Q: The target is the WH1 domain of dog vasodilator-stimulated phosphoprotein: SETVICSSWATVMLYDDSNKRWLPAGTGPQSFSRVQIYHNPTANSFRVVGWKMQPDQQVVINCAIVRGIKYNQATPTFHQWRDARQVWGLNFGSKEDATQFAAAMASALEAL

The starting antibody Fv, with heavy (HC) and light (LC) chains each numbered sequentially, is: VH: QITLKESGPTLVKPTQTLTLTCTFSGFSFTELVLGISWIRQPPGKALEWLASIDAKDDKDYNPSLKSRLTVTKDTSKNQVVLTMTNMDPVDTATYYCARQNKYLPHYWGQGTLVTVSS VL: DIQMTQSPSSLSTSVGDRVTITCRASQDIYDLVAWYQQKPGKAPKLLIYDTLLLKSGVASRFSGSGSGTDFTFTISSLQPEDVATYFCQQMLEDPLTFGQGTKLEIK

Modelled complex:
Amino acid sequence: SETVICSSWATVMLYDDSNKRWLPAGTGPQSFSRVQIYHNPTANSFRVVGWKMQPDQQVVINCAIVRGIKYNQATPTFHQWRDARQVWGLNFGSKEDATQFAAAMASALEAL
Amino acid sequence: QITLKESGPTLVKPTQTLTLTCTFSGFSFTELVLGISWIRQPPGKALEWLASIDAKDDKDYNPSLKSRLTVTKDTSKNQVVLTMTNMDPVDTATYYCARQNKYLPHYWGQGTLVTVSS
Amino acid sequence: DIQMTQSPSSLSTSVGDRVTITCRASQDIYDLVAWYQQKPGKAPKLLIYDTLLLKSGVASRFSGSGSGTDFTFTISSLQPEDVATYFCQQMLEDPLTFGQGTKLEIK
Repeated sequence: SETVICSSWATVMLYDDSNKRWLPAGTGPQSFSRVQIYHNPTANSFRVVGWKMQPDQQVVINCAIVRGIKYNQATPTFHQWRDARQVWGLNFGSKEDATQFAAAMASALEAL
Repeated sequence: QITLKESGPTLVKPTQTLTLTCTFSGFSFTELVLGISWIRQPPGKALEWLASIDAKDDKDYNPSLKSRLTVTKDTSKNQVVLTMTNMDPVDTATYYCARQNKYLPHYWGQGTLVTVSS
Repeated sequence: DIQMTQSPSSLSTSVGDRVTITCRASQDIYDLVAWYQQKPGKAPKLLIYDTLLLKSGVASRFSGSGSGTDFTFTISSLQPEDVATYFCQQMLEDPLTFGQGTKLEIK
């Protein structure tokens, strides 16, 4: 089964290439999500899962971490990367949250 | 280094108003997930969260005490102030201020014991 | 308000023993629990958040588990410096609420 290796607060964003702007992921009012990295030790796989805590616990990101992801720390509190279909952004609630998430992402990428 | 320090009177008479000041350093109070909260602990009892204030001046109060509490901030002085009216001997406690990341107070001041007695 | 109920209220055990403390939430709080250590006359010290994540600098003998309403805090091998009161806190919503604490002593 999976275990959580990192938990940070961030607004999850998706890049809208048609309008050249970042949009909040999910529906409803923009709010901070709890964004976690999960590790499946049997498969040696990692994924980013994020969800709004209140009121409805909506999942707003469930993104596999694959070898070769370029994790770009665009600012101290905004990080981004792409998968096969989308460009994801995390607008972290604090520098501490951003730093710990980046460290966990780096650790996950090194383990793959 | 992140520090928080509580200051104010250590002895208050019943019915008086308590004013406590939290002076903090080592971080910028500009990030929206961060708040400064007040939490008290009567001798030998559980911690009780009182109030919080964030960088946007959004305030939250413990509903059981809301009519007696006011929290304000002065960002130019790195201070947050708690006011609690109509003090009673049951309010005797150590009062802490803490830096809170959403629902998690992760850096605490040393606390100040406030005794309410005639 | 979410109530957090701890057991036991006190515990006396020997150096090297495994210590287990439980906390029950009055409603589903998912994995949103924190655990604190508090020594007499000192402020609480955060040990664990989100059920199982250790705060930086916290010794690996401390661990946490659980989900939903039932949570466990464990010290794998008790050390003399671990004598303290331990308590849980729910991280889901305001007002933040804390367990009443477990006083841990060495016999």

A: All structures and binding outcomes here are computed predictions, not measurements.

Q: What does LC L32→I/L52→I do to binding?

A: It weakens predicted binding. In the starting design, our baseline, LC L32 rests against target R34 and M53, while LC L52 only grazes target V4. The variant has no reliable pose, so a poor fit for branched isoleucine at LC 32 is only a guess.

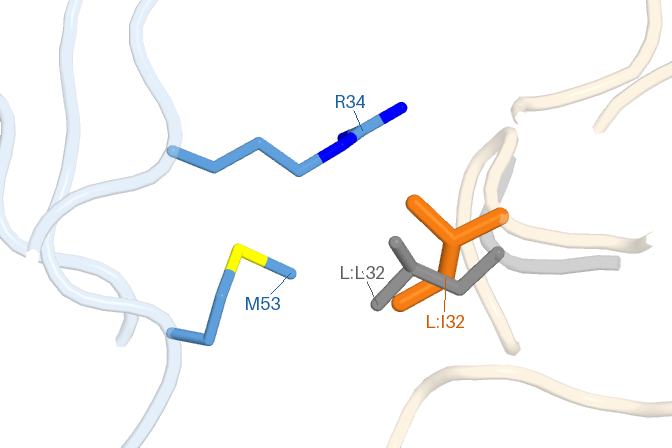
LC L32→I near target R34 and M53, with the old side chain gray, the new one orange and target residues blue. In every panel, a dashed line is a polar contact in that particular model; the text follows the consensus of the predictions, so the two can differ.

Q: How does HC V33→Q/LC L53→G compare with the baseline in affinity?

A: It is predicted to fall far short. HC V33 sits against target F32 and G93, and LC L53 covers the target strand from V4 to S7. No dependable pose emerges, but making one greasy contact polar and deleting the other side chain could undermine both patches.

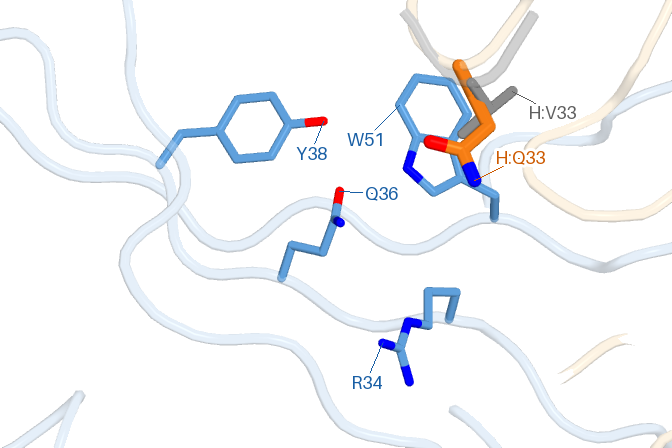
HC V33→Q, with the old binder overlaid on the new pose, near target R34, Q36, Y38 and W51.

Q: I need a binder at least as good as the baseline. Does HC E31→N/Y107→F/LC D31→E clear that bar?

A: No, it falls far below in the predictions. In the baseline, HC E31 hydrogen-bonds to the target K95 backbone, HC Y107 bonds to target E96, and LC D31 forms a salt bridge with target R34. Phenylalanine lacks the hydroxyl and the other edits change reach, but the new pose is too uncertain to assign blame.

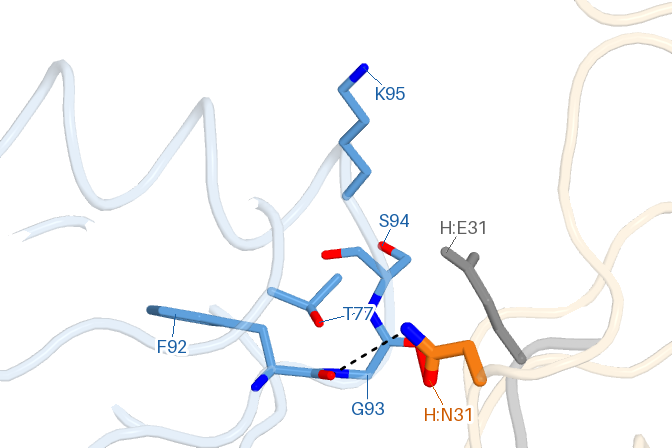
HC E31→N near target G93, S94 and K95.

Q: Does HC L32→P/K56→R/K102→M strengthen the hold on the target?

A: Yes, modelled binding strengthens, and this becomes the baseline. HC P32 keeps leucine's contact with target F32 and adds G93, perhaps also stiffening its loop. HC M102 lies against target W9 as lysine does, but without the charge. HC 56 makes no lasting contact either way. The gain belongs to the three edits together.

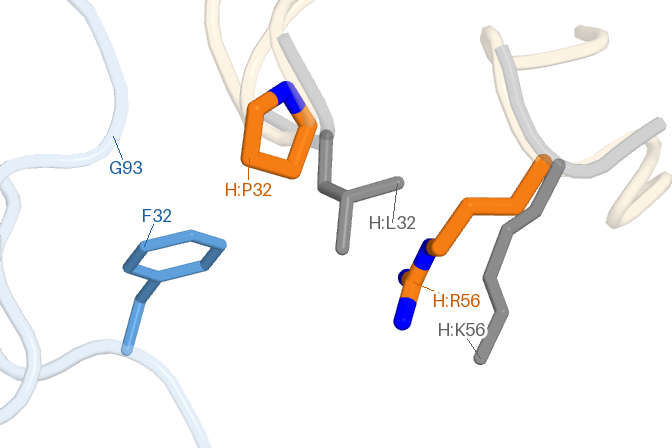
HC L32→P/K56→R, shown with target F32 and G93.

Q: Does HC E31→L/N101→W weaken or strengthen the association?

A: It greatly weakens the predicted association, leaving no trustworthy pose. Leucine cannot make HC E31's hydrogen bond to the target K95 backbone. HC N101 only brushes target W9 and D97, and tryptophan may be too bulky there.

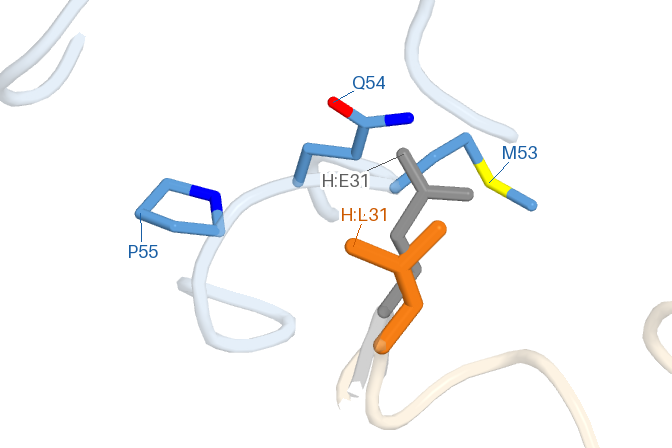
HC E31→L, with the old binder overlaid on the new pose, near target M53, Q54 and P55.

Q: How does HC L34→I/LC L52→P alter recognition of the target?

A: Predicted recognition improves, and both edits join the baseline. HC I34 lightly touches target S94, where leucine has no steady contact, and LC 52 still grazes target V4. Such small differences do not explain the gain.

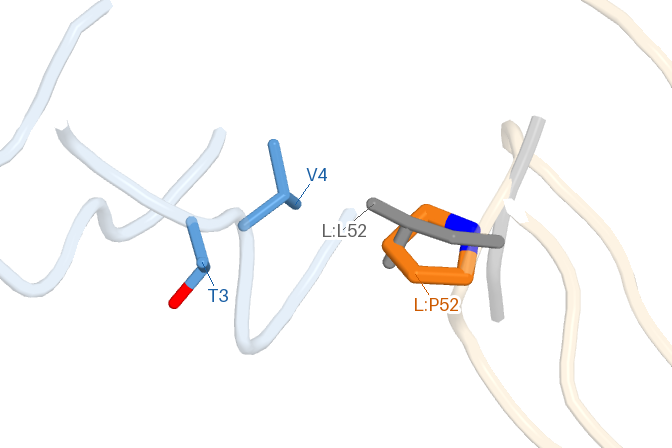
LC L52→P near target T3 and V4.

Q: What does HC P32→S/R99→T do to binding?

A: It sharply weakens computed binding, and the pose is unresolved. Threonine cannot reproduce HC R99's salt bridge to E96 on the target helix. Serine may also loosen the loop where HC P32 meets target F32 and G93.

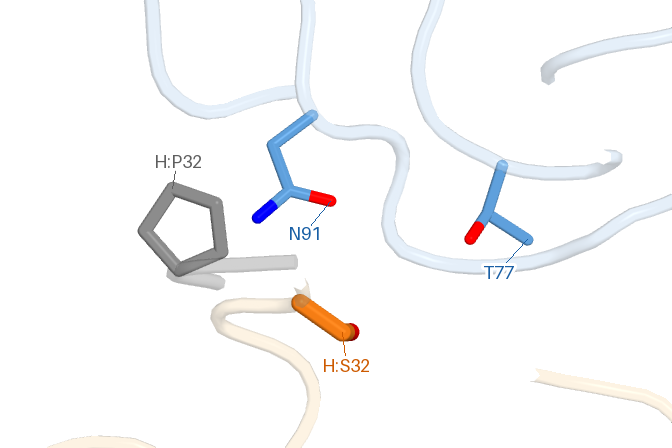
HC P32→S, with the old binder overlaid on the new pose, near target T77 and N91.

Q: How does HC V33→T/LC Y30→R compare with the baseline?

A: It is predicted to outperform it by far, and becomes the new baseline. Threonine has valine's shape plus a hydroxyl. HC T33 stays against target F32 and G93, and hydrogen-bonds to the G93 backbone through both its side chain and its backbone. LC R30 lies against target W51, whereas tyrosine meets Q57; arginine's flat, charged group often suits an aromatic ring.

Elsewhere, HC Y103 gains contact with target W9, and LC D50 bonds to target Q36. Target R34 loses its salt bridge with LC D31 and its contact with LC L32. Either edit, or both, could drive the gain.

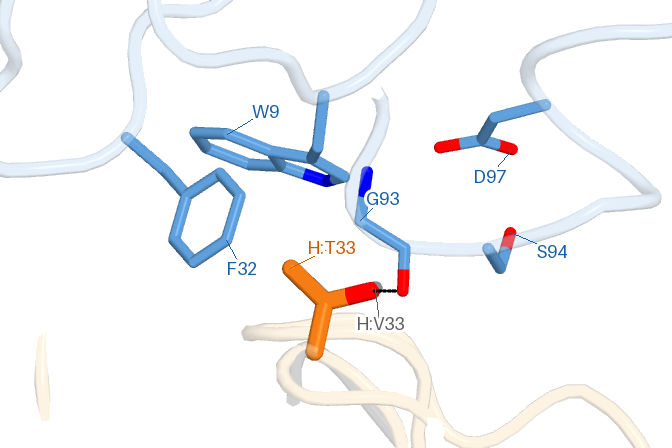
HC V33→T near target W9, F32, G93, S94 and D97.

Q: Is HC T33→N/R56→T/N101→M at least as good as the baseline?

A: No, predicted binding is much weaker. HC N33 bonds to target D97 but gives up both bonds to G93. HC M101 trades its predecessor's D97 bond for packing against target W9, E96 and D97, while HC 56 still has no steady contact. The lost hydrogen bonds plausibly outweigh the replacements.

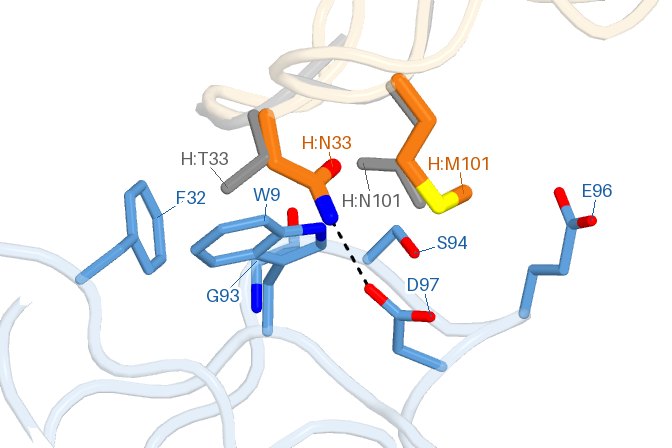
HC T33→N/N101→M near target W9, F32, G93, E96 and D97.

Q: Does HC Y103→D/LC R30→M/D31→W strengthen binding?

A: No, predicted binding stays roughly level, and the baseline stands. HC D103 loses most of tyrosine's contact with target W9 and M53. LC M30 shifts from target W51 to M53 and Q57. LC W31 replaces a hydrogen bond to target Q36 with packing against Q36 and W51, which may compensate by keeping W51 covered.

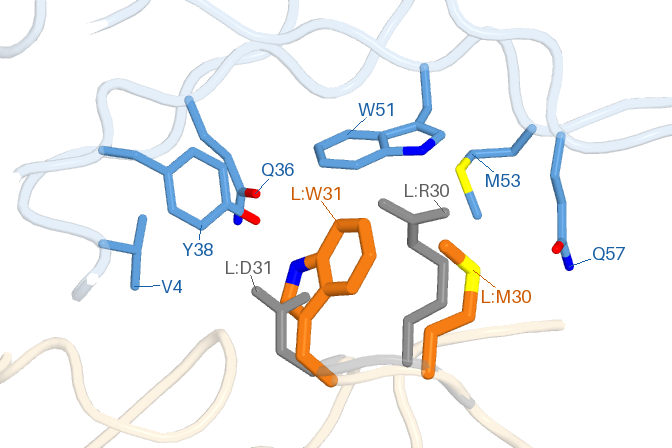
LC R30→M/D31→W near target Q36, W51, M53 and Q57.

Q: Does HC M102→I/LC R30→W weaken or strengthen the association?

A: It weakens the modelled association. HC I102 still meets target W9, but LC W30 settles against target Q57 instead of W51. Losing W51 with no replacement contact is a plausible cause, though the edits are not separated.

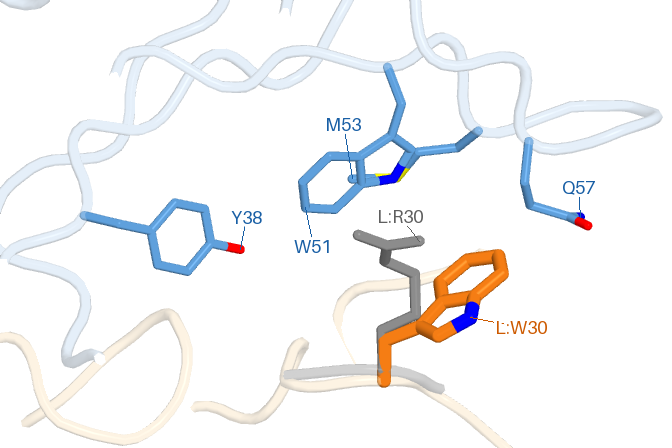
LC R30→W near target Y38, W51, M53 and Q57.

Q: How does HC P32→V/LC P52→V alter recognition?

A: Predicted recognition is about unchanged, so neither edit is kept. HC V32 retains target F32 and G93 and adds a backbone bond to G93, while LC V52 still skims target V4. HC N101, HC L104 and LC M91 gain contact with target W9, without net benefit. Neither proline appears essential.

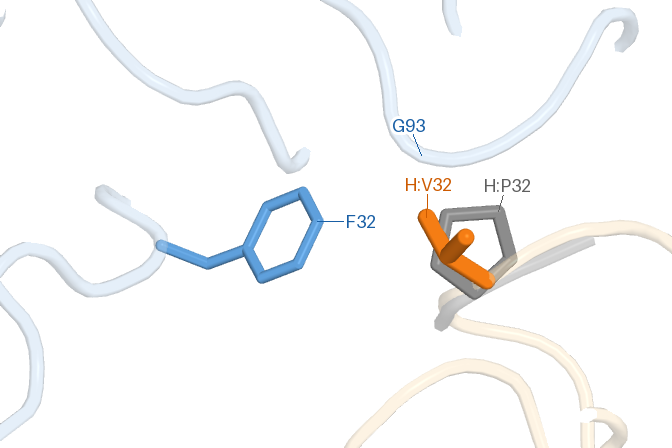
HC P32→V near target F32 and G93.

Q: What does HC E31→G/M102→K do to binding?

A: Nothing notable; computed binding holds steady and the baseline stays. HC G31 loses the bond to target K95 and only brushes G93 and S94. HC K102 keeps target W9 and adds F32. Either the glutamate matters little or lysine offsets its loss.

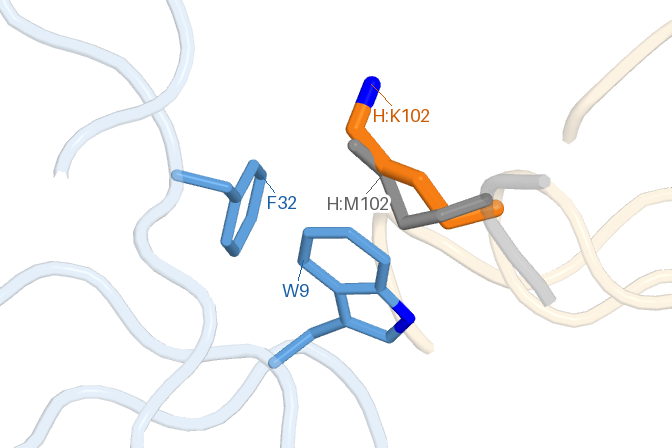
HC M102→K near target W9 and F32.

Q: How does HC P32→L/M102→K/LC R30→Y compare with the baseline?

A: Its predicted affinity falls short. With these starting residues restored, HC L32 loses target G93, HC K102 keeps target W9, and LC Y30 leaves target W51 to bond with Q57. HC T33 also loses its backbone-to-backbone bond with G93. HC Y107 regains target E96 and LC D31 regains target R34, apparently without making up the difference.

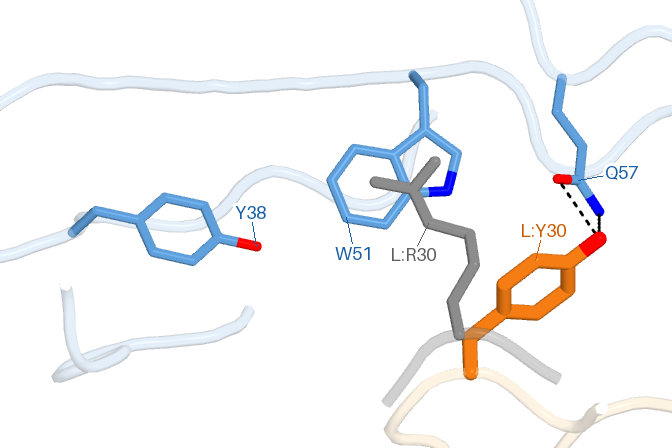
LC R30→Y near target Y38, W51 and Q57.

Q: Does LC L32→M/L53→Y at least match the baseline?

A: No, it is predicted to bind far less well, with no credible pose. In the baseline, LC L32 meets target M53 and LC L53 lies along target V4 to S7. Longer methionine or bulkier tyrosine may fit poorly where leucine sits.

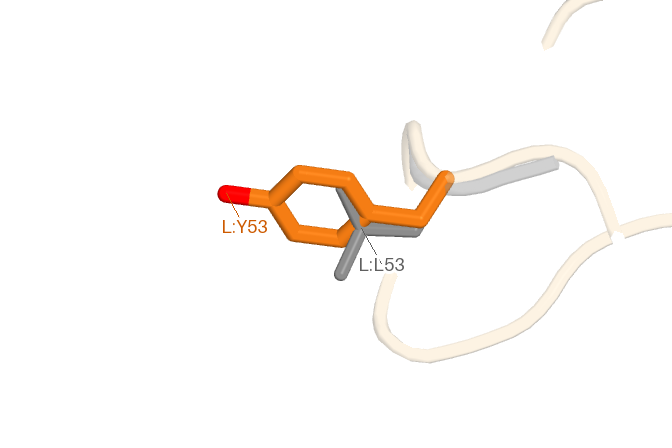
LC L53→Y, with the old binder overlaid on the new pose and no target residue close enough to draw.

Q: Does HC E31→Q/LC D50→Y/L53→V strengthen the hold?

A: No, predicted binding gets much weaker, and the new contacts are uncertain. LC D50 bonds to target S7 and Q36 and pairs with R34, a network that large, neutral tyrosine is unlikely to preserve. Valine shortens LC 53's reach along the target strand. HC Q31 removes a charge beside target S94 and K95, but seems less suspect, since a variant with glycine there holds level.

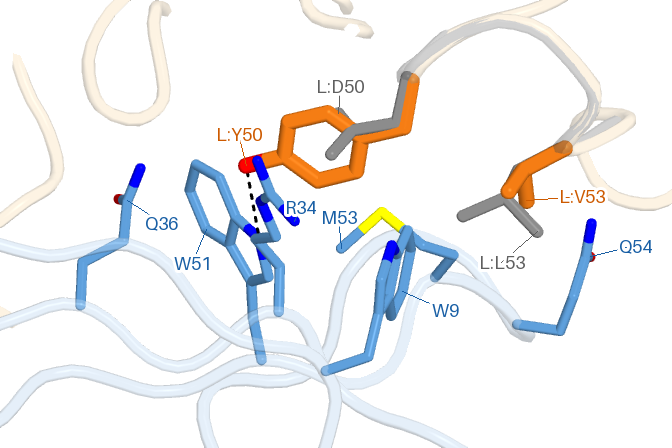
LC D50→Y/L53→V, with the old binder overlaid on the new pose, near target W9, R34, Q36 and W51.

Q: Does HC P32→Q/LC L92→D weaken or strengthen the association?

A: Neither, by prediction, so the baseline remains. HC Q32 keeps target F32 and makes a backbone bond to G93. LC L92 skims target M53 and Q57, whereas aspartate bonds to Q54. These gains may be offset as HC E31 nears the like-charged target E96, HC Y103 loses target W9, and LC L32 loses target M53.

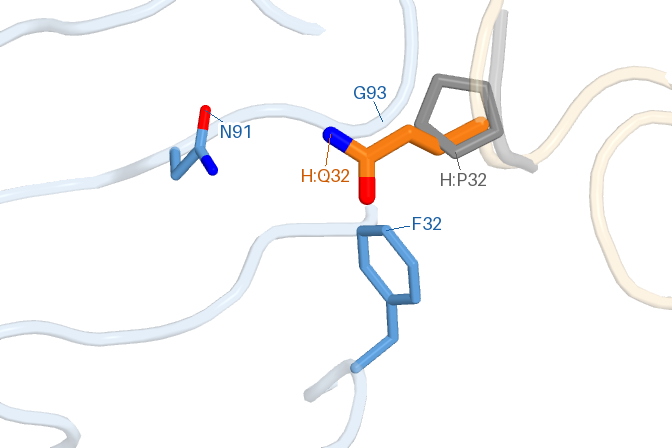
HC P32→Q near target F32, N91 and G93.

Q: How does HC T33→L/LC L92→V alter recognition?

A: Predicted recognition worsens. HC L33 keeps target F32 and the backbone bond to G93, and adds W9, but has no hydroxyl for the second G93 bond. LC V92 comes to rest against target Q54. The extra packing seems not to repay the lost bond, though either edit could be responsible.

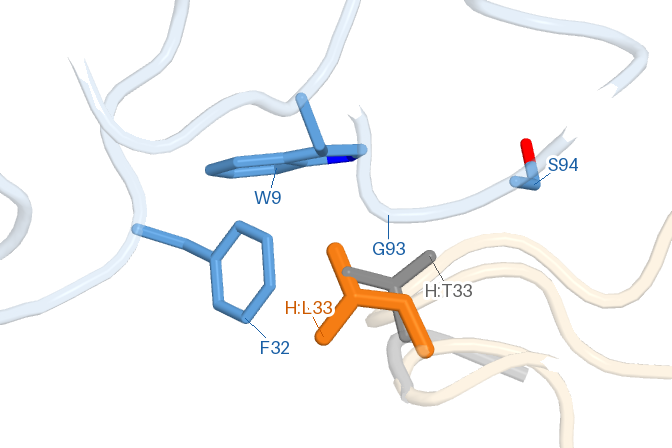
HC T33→L near target W9, F32, G93 and S94.

Q: Which design comes out best overall?

A: The one carrying HC L32→P/V33→T/L34→I/K56→R/K102→M and LC Y30→R/L52→P. It is predicted to bind far better than the start, with a confidently modelled interface.

Its sequence is: VH: QITLKESGPTLVKPTQTLTLTCTFSGFSFTEPTIGISWIRQPPGKALEWLASIDARDDKDYNPSLKSRLTVTKDTSKNQVVLTMTNMDPVDTATYYCARQNMYLPHYWGQGTLVTVSS VL: DIQMTQSPSSLSTSVGDRVTITCRASQDIRDLVAWYQQKPGKAPKLLIYDTPLLKSGVASRFSGSGSGTDFTFTISSLQPEDVATYFCQQMLEDPLTFGQGTKLEIK

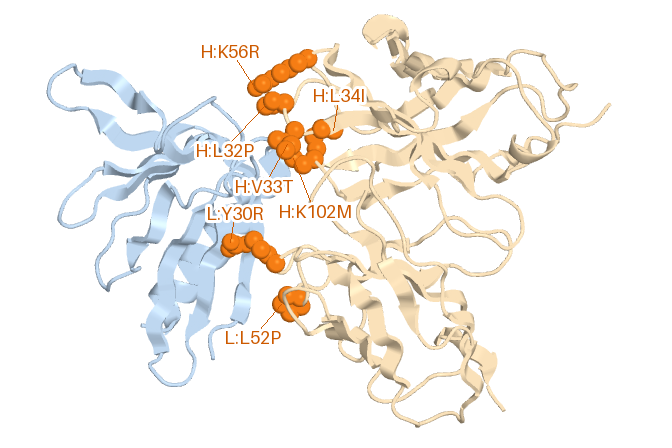
The whole final complex, with the target pale blue, the binder pale orange and side chains that differ from the start as orange spheres.

Q: What does this target want from a binder?

A: Every variant combines edits, so single-position preferences are inferences. On the heavy chain, the predictions favor threonine at HC 33, small and able to bond twice to the target G93 backbone. HC 32 accepts proline, valine or glutamine, all of which reach G93. The target helix's acidic E96 and D97 suit a positive HC R99 and a small, polar HC N101. Target W9 takes a long, flexible methionine or lysine at HC 102.

On the light chain, they favor a short acid at LC 50 for target S7, R34 and Q36, leucine at LC 53 along the V4 to S7 strand, and leucine at LC 32 beside target M53. Target W51 is best kept covered, by LC R30 or possibly LC W31.

They disfavor larger residues at HC 33 or HC 101, aromatics at LC 30, reshaping either of those leucines, and removing the charge from HC R99 or LC D50. Added packing alone is no reliable gain, especially when it costs a hydrogen bond to target G93.